Interviewer: The target is xanthine phosphoribosyltransferase from a Bacillota bacterium, with this sequence: MEILKKAILEKGIVVDEHTLKVDSFLNHQIDTALISSMARELVRRFSGYPANRILTIESSGIPLAFMMGYFLRIPVVFAKKTKPSTLSGQTYSAESYSFTRKKHYSMIVSQEFLPPGEDVLIADDFLAGGGAVTALMDLIRQAGSRVTGVAIAVEKGFQGGGDMLRHSGIPLESLAVISSLNNGIIQFRD

The starting design is a 64-residue minibinder: SEEEIKEELEDAKEQAKFFIRKIIKHLKNAGGNSQSFLLAVIYFKMLVFFLKEKTKEFIKKLLQ

This is the structural model for those sequences.
Amino acid sequence: MEILKKAILEKGIVVDEHTLKVDSFLNHQIDTALISSMARELVRRFSGYPANRILTIESSGIPLAFMMGYFLRIPVVFAKKTKPSTLSGQTYSAESYSFTRKKHYSMIVSQEFLPPGEDVLIADDFLAGGGAVTALMDLIRQAGSRVTGVAIAVEKGFQGGGDMLRHSGIPLESLAVISSLNNGIIQFRD
Amino acid sequence: SEEEIKEELEDAKEQAKFFIRKIIKHLKNAGGNSQSFLLAVIYFKMLVFFLKEKTKEFIKKLLQ
């Protein structure tokens, strides 16, 4: 998606060979016009696929997932990293590993909001090693539902998660695929 | 230092055990559930990628 690639080149900050900061338009300040355009494009790419619900994880992926749900007219659910005191009833949980942070964390979702027999679309802002997506897929499996596919804004192609999902036959759409961040230079994969 | 390398190897061992546990869990559930088998394959691929990256890091430290 050329509009997103342009925003990354103009406003993105390469911290090191593994880290791209997009705080000014995606992860802290939200460019609502850009997010709306990104969501519309992802919805267009998945138009041939059934989707009853969108699943994401808190927090930075929620704006993209929300706008996709708005266009698709379906609910959006986000997993939480800790069980909040106000969450009652039964939950599904899955553990994830962050290759970037080199540590484990849990994802938790109320069973009430992830019912069985549905087609669930996964959405997130970044795809790196695939730990978050894989944990979300595990939550969907526990619920007895099906994964429609995975919708991503920015894929770090050099971290393997995207290639792993594609080679496993999972529908994956990434609006921007970064092949390298070496030497402060952002290189895209077409 | 040798102590940092030893700590990193123990951390890598624990992370590999996590992936192996996930592979085993989803294989046990795979009879009659194609998504469980798919998840097992995905965790296996994650383990392979993790080990390759750790090997590269170790070689880089030896060449310094």
């Amino acid at each position: 998606m050329e509009i997103l690639k342009k925003a990354i080149l103009e406003k993105g900050i390469v911290v090191d060979e593994h880290t791209l900061k997009v705080d000014s338009f995606l992860n802290h300040q939200i460019d609502t016009a850009l997010i709306s355009s990104m969501a519309r494009e992802l919805v267009r790419r998945f138009s041939g696929y059934p989707a009853n619900r969108i699943l994401t994880i808190e927090s930075s992926g929620i704006p993209l997932a929300f706008m996709m749900g708005y266009f698709l007219r379906i609910p959006v659910v986000f997993a939480k990293k800790t069980k909040p005191s106000t969450l009652s009833g039964q939950t599904y949980s899955a553990e994830s590993y962050s290759f970037t942070r080199k540590k484990h964390y849990s994802m938790i979702v109320s069973q009430e909001f992830l019912p069985p027999g549905e087609d669930v679309l996964i959405a997130d802002d970044f795809l790196a090693g695939g730990g978050a997506v894989t944990a979300l897929m595990d939550l969907i499996r526990q619920a007895g539902s099906r994964v429609t596919g995975v919708a991503i804004a920015v894929e770090k192609g050099f971290q393997g998660g995207g290639d792993m999902l594609r080679h496993s036959g999972i529908p994956l759409e990434s609006l921007a695929v970064i092949s390298s961040l070496n030497n402060g230079i952002i290189q895209f994969r077409d | 230092s040798e102590e940092e390398i030893k700590e990193e190897l123990e951390d890598a061992k624990e992370q590999a055990k996590f992936f192996i546990r996930k592979i085993i869990k989803h294989l046990k559930n795979a009879g009659g559930n194609s998504q469980s088998f798919l998840l097992a394959v995905i965790y296996f691929k994650m383990l392979v990628f993790f080990l390759k990256e750790k090997t590269k890091e170790f070689i880089k430290k030896l060449l310094q």

How does it sit?

Designer: Every structure and outcome here is computed, not measured. The binder's first helix lays Gln15, Phe18 and Phe19 against target strands around Tyr97. Its second rests Leu38, Leu39, Ile42, Met46 and Phe49 on a mostly helical surface including the target's Thr134, Met137 and Met164.

Interviewer: In the first step, would a variant with D11E, K22M, S36A and L38Q be expected to bind less well than the start?

Designer: Yes, less well, by prediction, so the start remains the working design. No reliable pose emerges. Binder Leu38 lay against the target's Ser168 and Ile170, where polar glutamine may fit poorly, but any of the four swaps could be responsible.

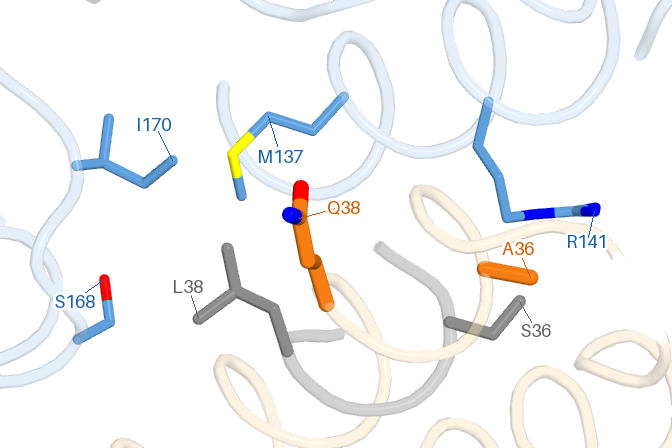
L38Q and S36A near target Met137, Arg141, Ser168 and Ile170, with old side chains gray, new ones orange and target residues blue. Each close-up shows one of several predicted models, with close polar atoms joined by dashes; a bond that most other predictions lack is treated as absent in the text.

Interviewer: Would M46Y and F50M make the binder better?

Designer: Probably not; it looks far worse, and cannot be placed with confidence. Binder Met46 touched the target's Phe99, Thr134 and Met164, while Phe50 met Tyr97 and Phe99. A rigid tyrosine may crowd the first site, or losing the ring at 50 may hurt.

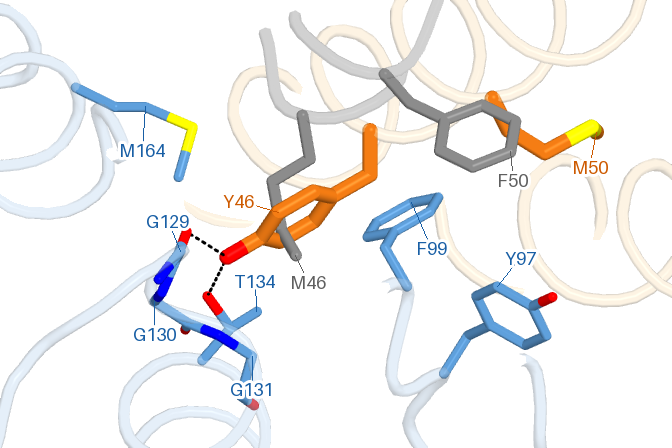
M46Y and F50M near target Tyr97, Phe99, Thr134 and Met164.

Interviewer: After N33D and L39I, is it predicted to bind more or less avidly?

Designer: More avidly, the prediction suggests, and this becomes the working design. Binder Asn33 only grazed the target's Arg141, whereas aspartate forms a salt bridge with it. Ile39 keeps leucine's target partners, Met137, Asp138 and Arg141. Either swap could be responsible.

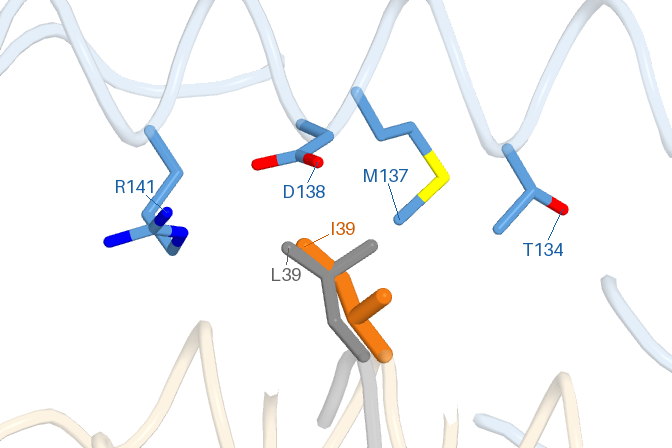
L39I beside target Met137, Asp138 and Arg141.

Interviewer: Would a variant with E7F, F18I, K25F and S36A outcompete the working design?

Designer: No, it is predicted to lose badly. Binder position 18 gives up the target's Ser96, and phenylalanine at 25 cannot keep lysine's salt bridge to target Asp138. Both losses may matter, since positions 7 and 36 hardly engage.

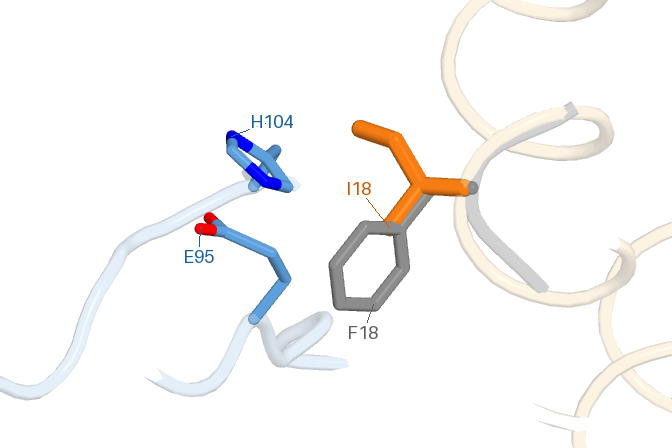
F18I beside target Glu95 and His104, with the old binder laid onto the new pose.

Interviewer: Would F18L, R21Q, I42T and E57V weaken its predicted binding?

Designer: No, it does about as well in the model, so nothing from this step is kept. The pose shifts, with binder Leu18 retaining only the target's Glu95 and the smaller Thr42 only Thr134. New strand contacts from binder Phe19 may compensate.

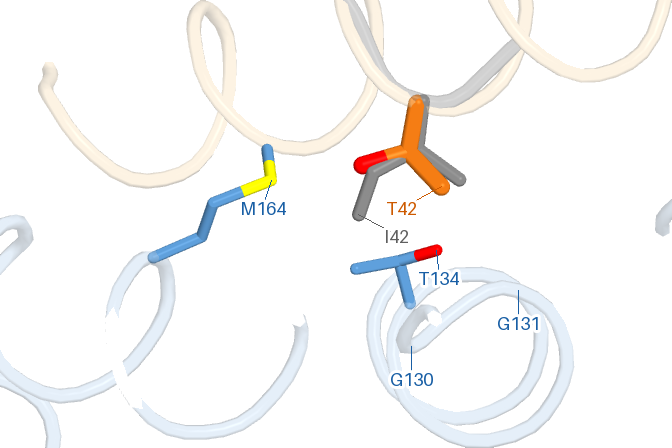
I42T near target Thr134 and Met164, with the old binder laid onto the new pose.

Interviewer: Would D11R and S36D improve it?

Designer: Probably not; it looks unchanged, and neither stays. Binder Arg11 finds no steady partner. Asp36 turns a faint contact with target Arg141 into a salt bridge, but a second acid for that arginine may add little.

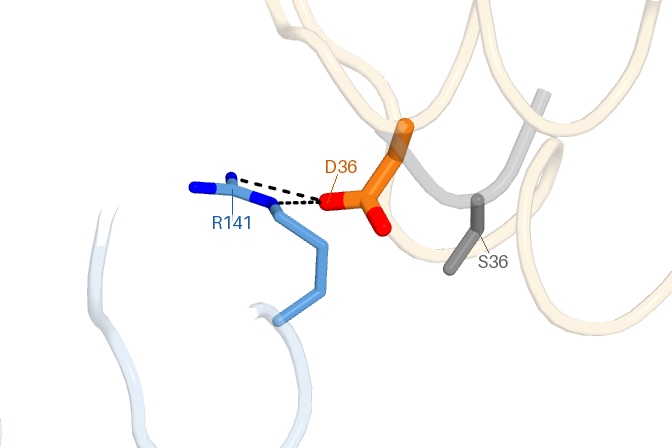
S36D beside target Arg141.

Interviewer: After D11E and M46I, is the modelled binding more or less avid?

Designer: Much less avid, by prediction, with no dependable pose. Binder Met46 fitted against the target's Gly130, Thr134 and Met164. Isoleucine branches close to the backbone and may not fit there, although D11E also features in an earlier losing step.

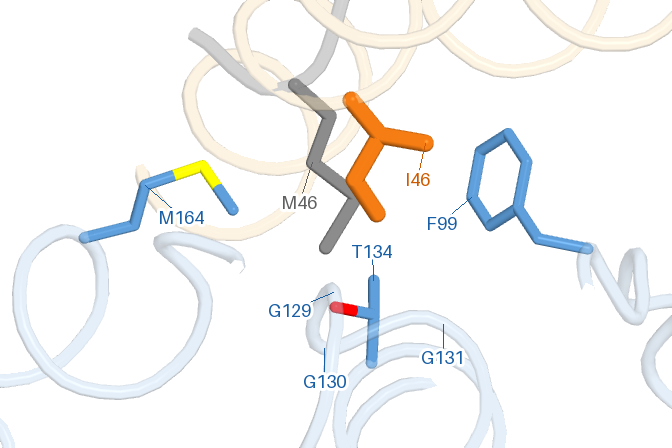
M46I near target Gly130, Thr134 and Met164.

Interviewer: Would a variant with L38A and Y43F outcompete the working design?

Designer: No, the prediction has it losing. Binder Phe43 still meets target Thr134, as tyrosine did, while Ala38 keeps Ile170 but no longer reaches Ser168. Lost bulk at 38 is the likelier cause.

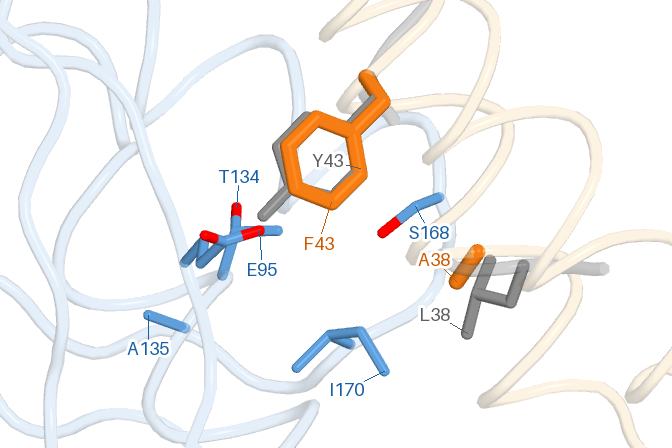
L38A and Y43F near target Thr134, Ser168 and Ile170.

Interviewer: Would the F19Y and M46Q variant be predicted to bind less well?

Designer: No, it is expected to bind better, and both carry forward. Binder Tyr19 just brushes target Phe99, where phenylalanine had no steady contact. Gln46 stays against the target's Met164 and hydrogen-bonds to Thr134 and the Gly130 backbone. Slender like methionine, it apparently fits while satisfying polar groups, though the swaps are not tested separately.

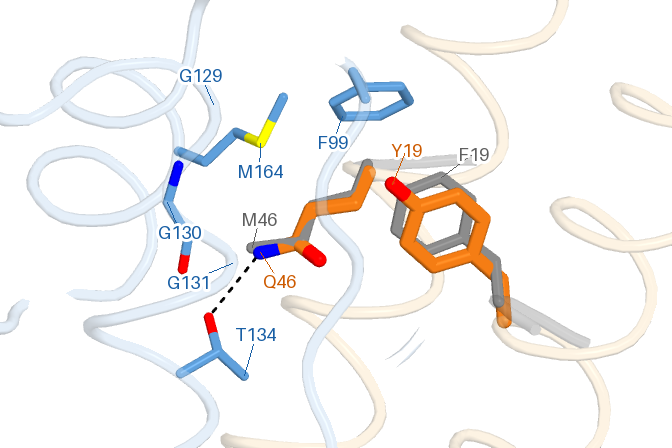
M46Q and F19Y near target Phe99, Gly130, Thr134 and Met164.

Interviewer: Would Q15I, Q35E, F37A and F49I make it better?

Designer: Probably not; it looks far worse. Binder Phe49 covered the target's Gln159, Gly160 and Met164, but isoleucine leaves them for Phe99. Glu35 trades backbone hydrogen bonds to target Ser145 and Val147 for a salt bridge with Arg141. Either change could outweigh Ile15's added contact with target His104.

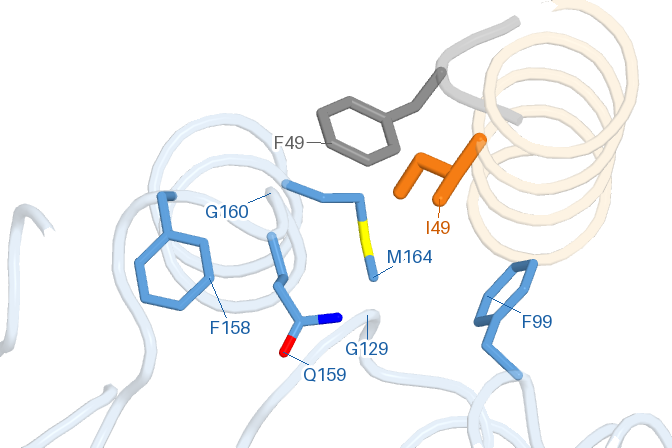
F49I near target Phe99, Gln159, Gly160 and Met164.

Interviewer: After Q15I and I42L, is it expected to bind more or less avidly?

Designer: Far less avidly, as modelled. Binder position 15 still meets target Tyr97, while Leu42 keeps Met137 but exchanges Thr134 and Ser168 for Met164 and Leu165. Binder Lys25 loses its bridge to target Asp138, and Phe49 slips off Gly160, suggesting a disturbed fit.

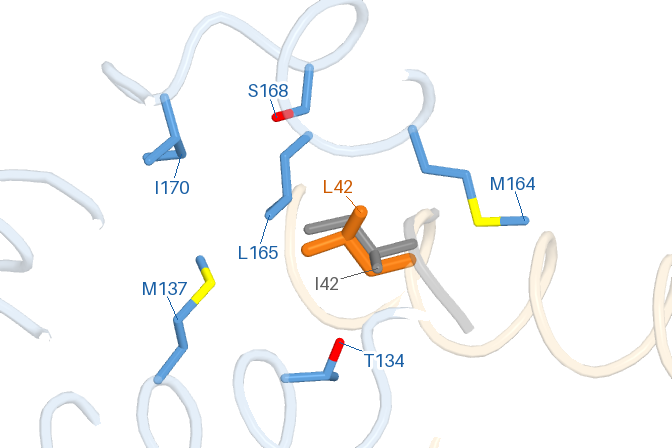
I42L near target Met137, Met164 and Leu165.

Interviewer: Would I42L with E53K outcompete the working design?

Designer: Plausibly not; the model has them evenly matched, so neither swap is kept. Binder Leu42 now touches the target's Thr134, Met137, Met164 and Ile170, and Lys53 has no steady partner. The Lys25 bridge goes again, so that loss alone hardly explains the previous step's drop.

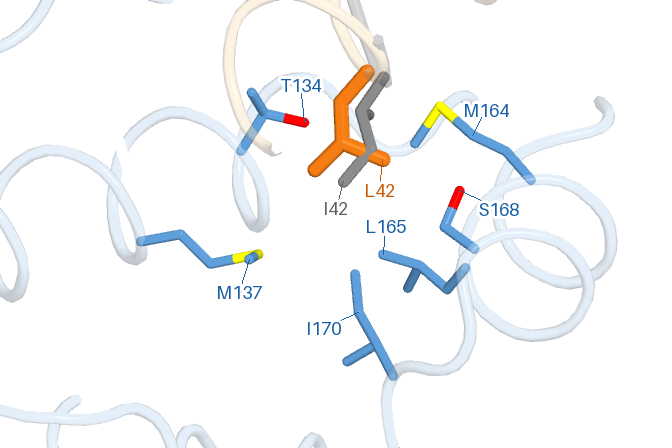
I42L near target Thr134, Met137, Met164 and Ile170.

Interviewer: Would the F18L and F49L variant be expected to bind less well?

Designer: Yes, far less well, by prediction. Binder Leu18 loses target His104, and Leu49 abandons Gln159, Gly160 and Met164 for Gly129. F18L was tolerated in an earlier step, so suspicion falls on 49, where a flat ring may cover the surface better than either branched chain.

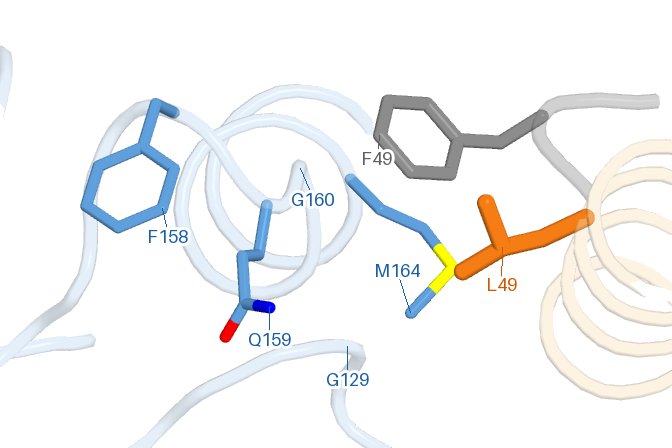
F49L near target Gly129, Gln159, Gly160 and Met164.

Interviewer: Would D11N and D33N make it better?

Designer: Probably not; it looks unchanged, and the aspartates stay. Binder position 11 loses a salt bridge to target Lys102, while Asn33 leans on Arg141 as aspartate did. Neither charge seems essential here.

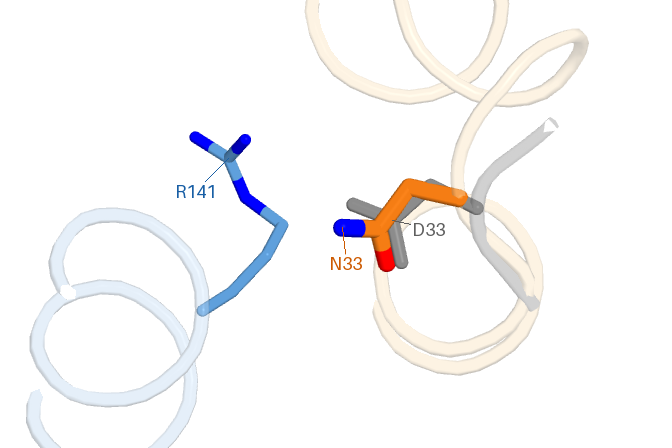
D33N beside target Arg141.

Interviewer: After Q15I, N29L, S36A and E53K, is the predicted binding more or less avid?

Designer: More avid, as computed, making this the working design. Binder Ile15 adds target Phe99 to Tyr97, a nonpolar chain against aromatic rings. Positions 29 and 36 still only skim target Arg141, and Lys53 grazes His18. Q15I also appears in large losses, so any benefit presumably depends on its companions.

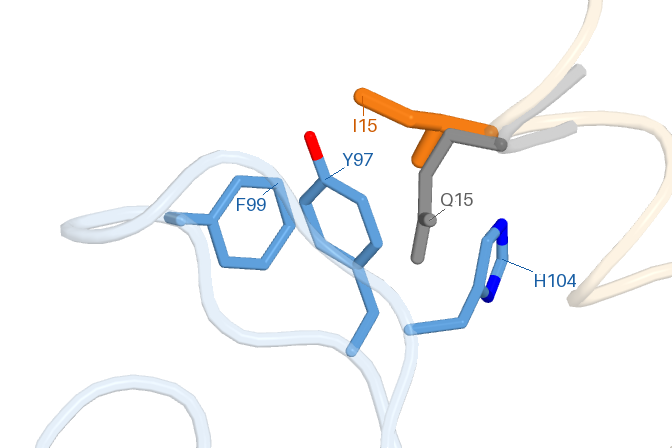
Q15I near target Tyr97, Phe99 and His104.

Interviewer: Would a variant with I5L and I42L outcompete that?

Designer: Plausibly not; their predicted binding is evenly matched. Binder position 5 stays out of contact. Leu42 gains the target's Thr134, Met164 and Leu165 but drops Ser168, and binder Lys25 again loses Asp138. The trade may simply cancel out.

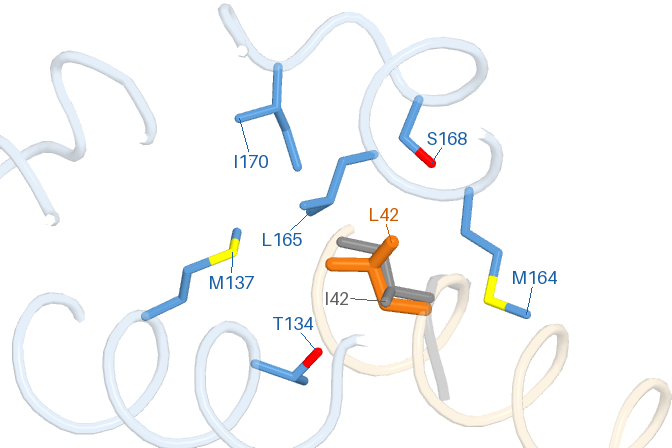
I42L near target Thr134, Met137, Met164 and Leu165.

Interviewer: Which design comes out best?

Designer: The one carrying Q15I, F19Y, N29L, N33D, S36A, L39I, M46Q and E53K, predicted to bind far better than the start, with a confident interface: SEEEIKEELEDAKEIAKFYIRKIIKHLKLAGGDSQAFLIAVIYFKQLVFFLKKKTKEFIKKLLQ

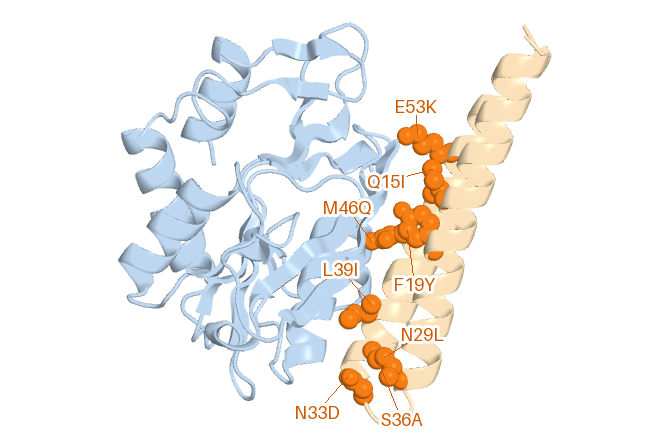
The whole final complex, target pale blue and binder pale orange, with side chains that differ from the start as orange spheres.

Interviewer: What does this target want from a binder?

Designer: The predictions favor nonpolar bulk at binder positions 38, 39 and 42, around the target's Met137 and Ile170, though 42 tolerates some variation. They favor glutamine at 46, hydrogen-bonding to target Gly130 and Thr134, and phenylalanine at 49, over Gln159, Gly160 and Met164. On the strand side, binder Ile15, Phe18, Tyr19 and Phe50 cover the target's Tyr97, Phe99 and His104. Binder Lys25 and Asp33 pair with target Asp138 and Arg141, though these bridges look individually dispensable.

Since the swaps come in groups, the cautions are inferences: avoid tyrosine or isoleucine at 46, branched chains in place of the ring at 49, and small or polar residues at 38.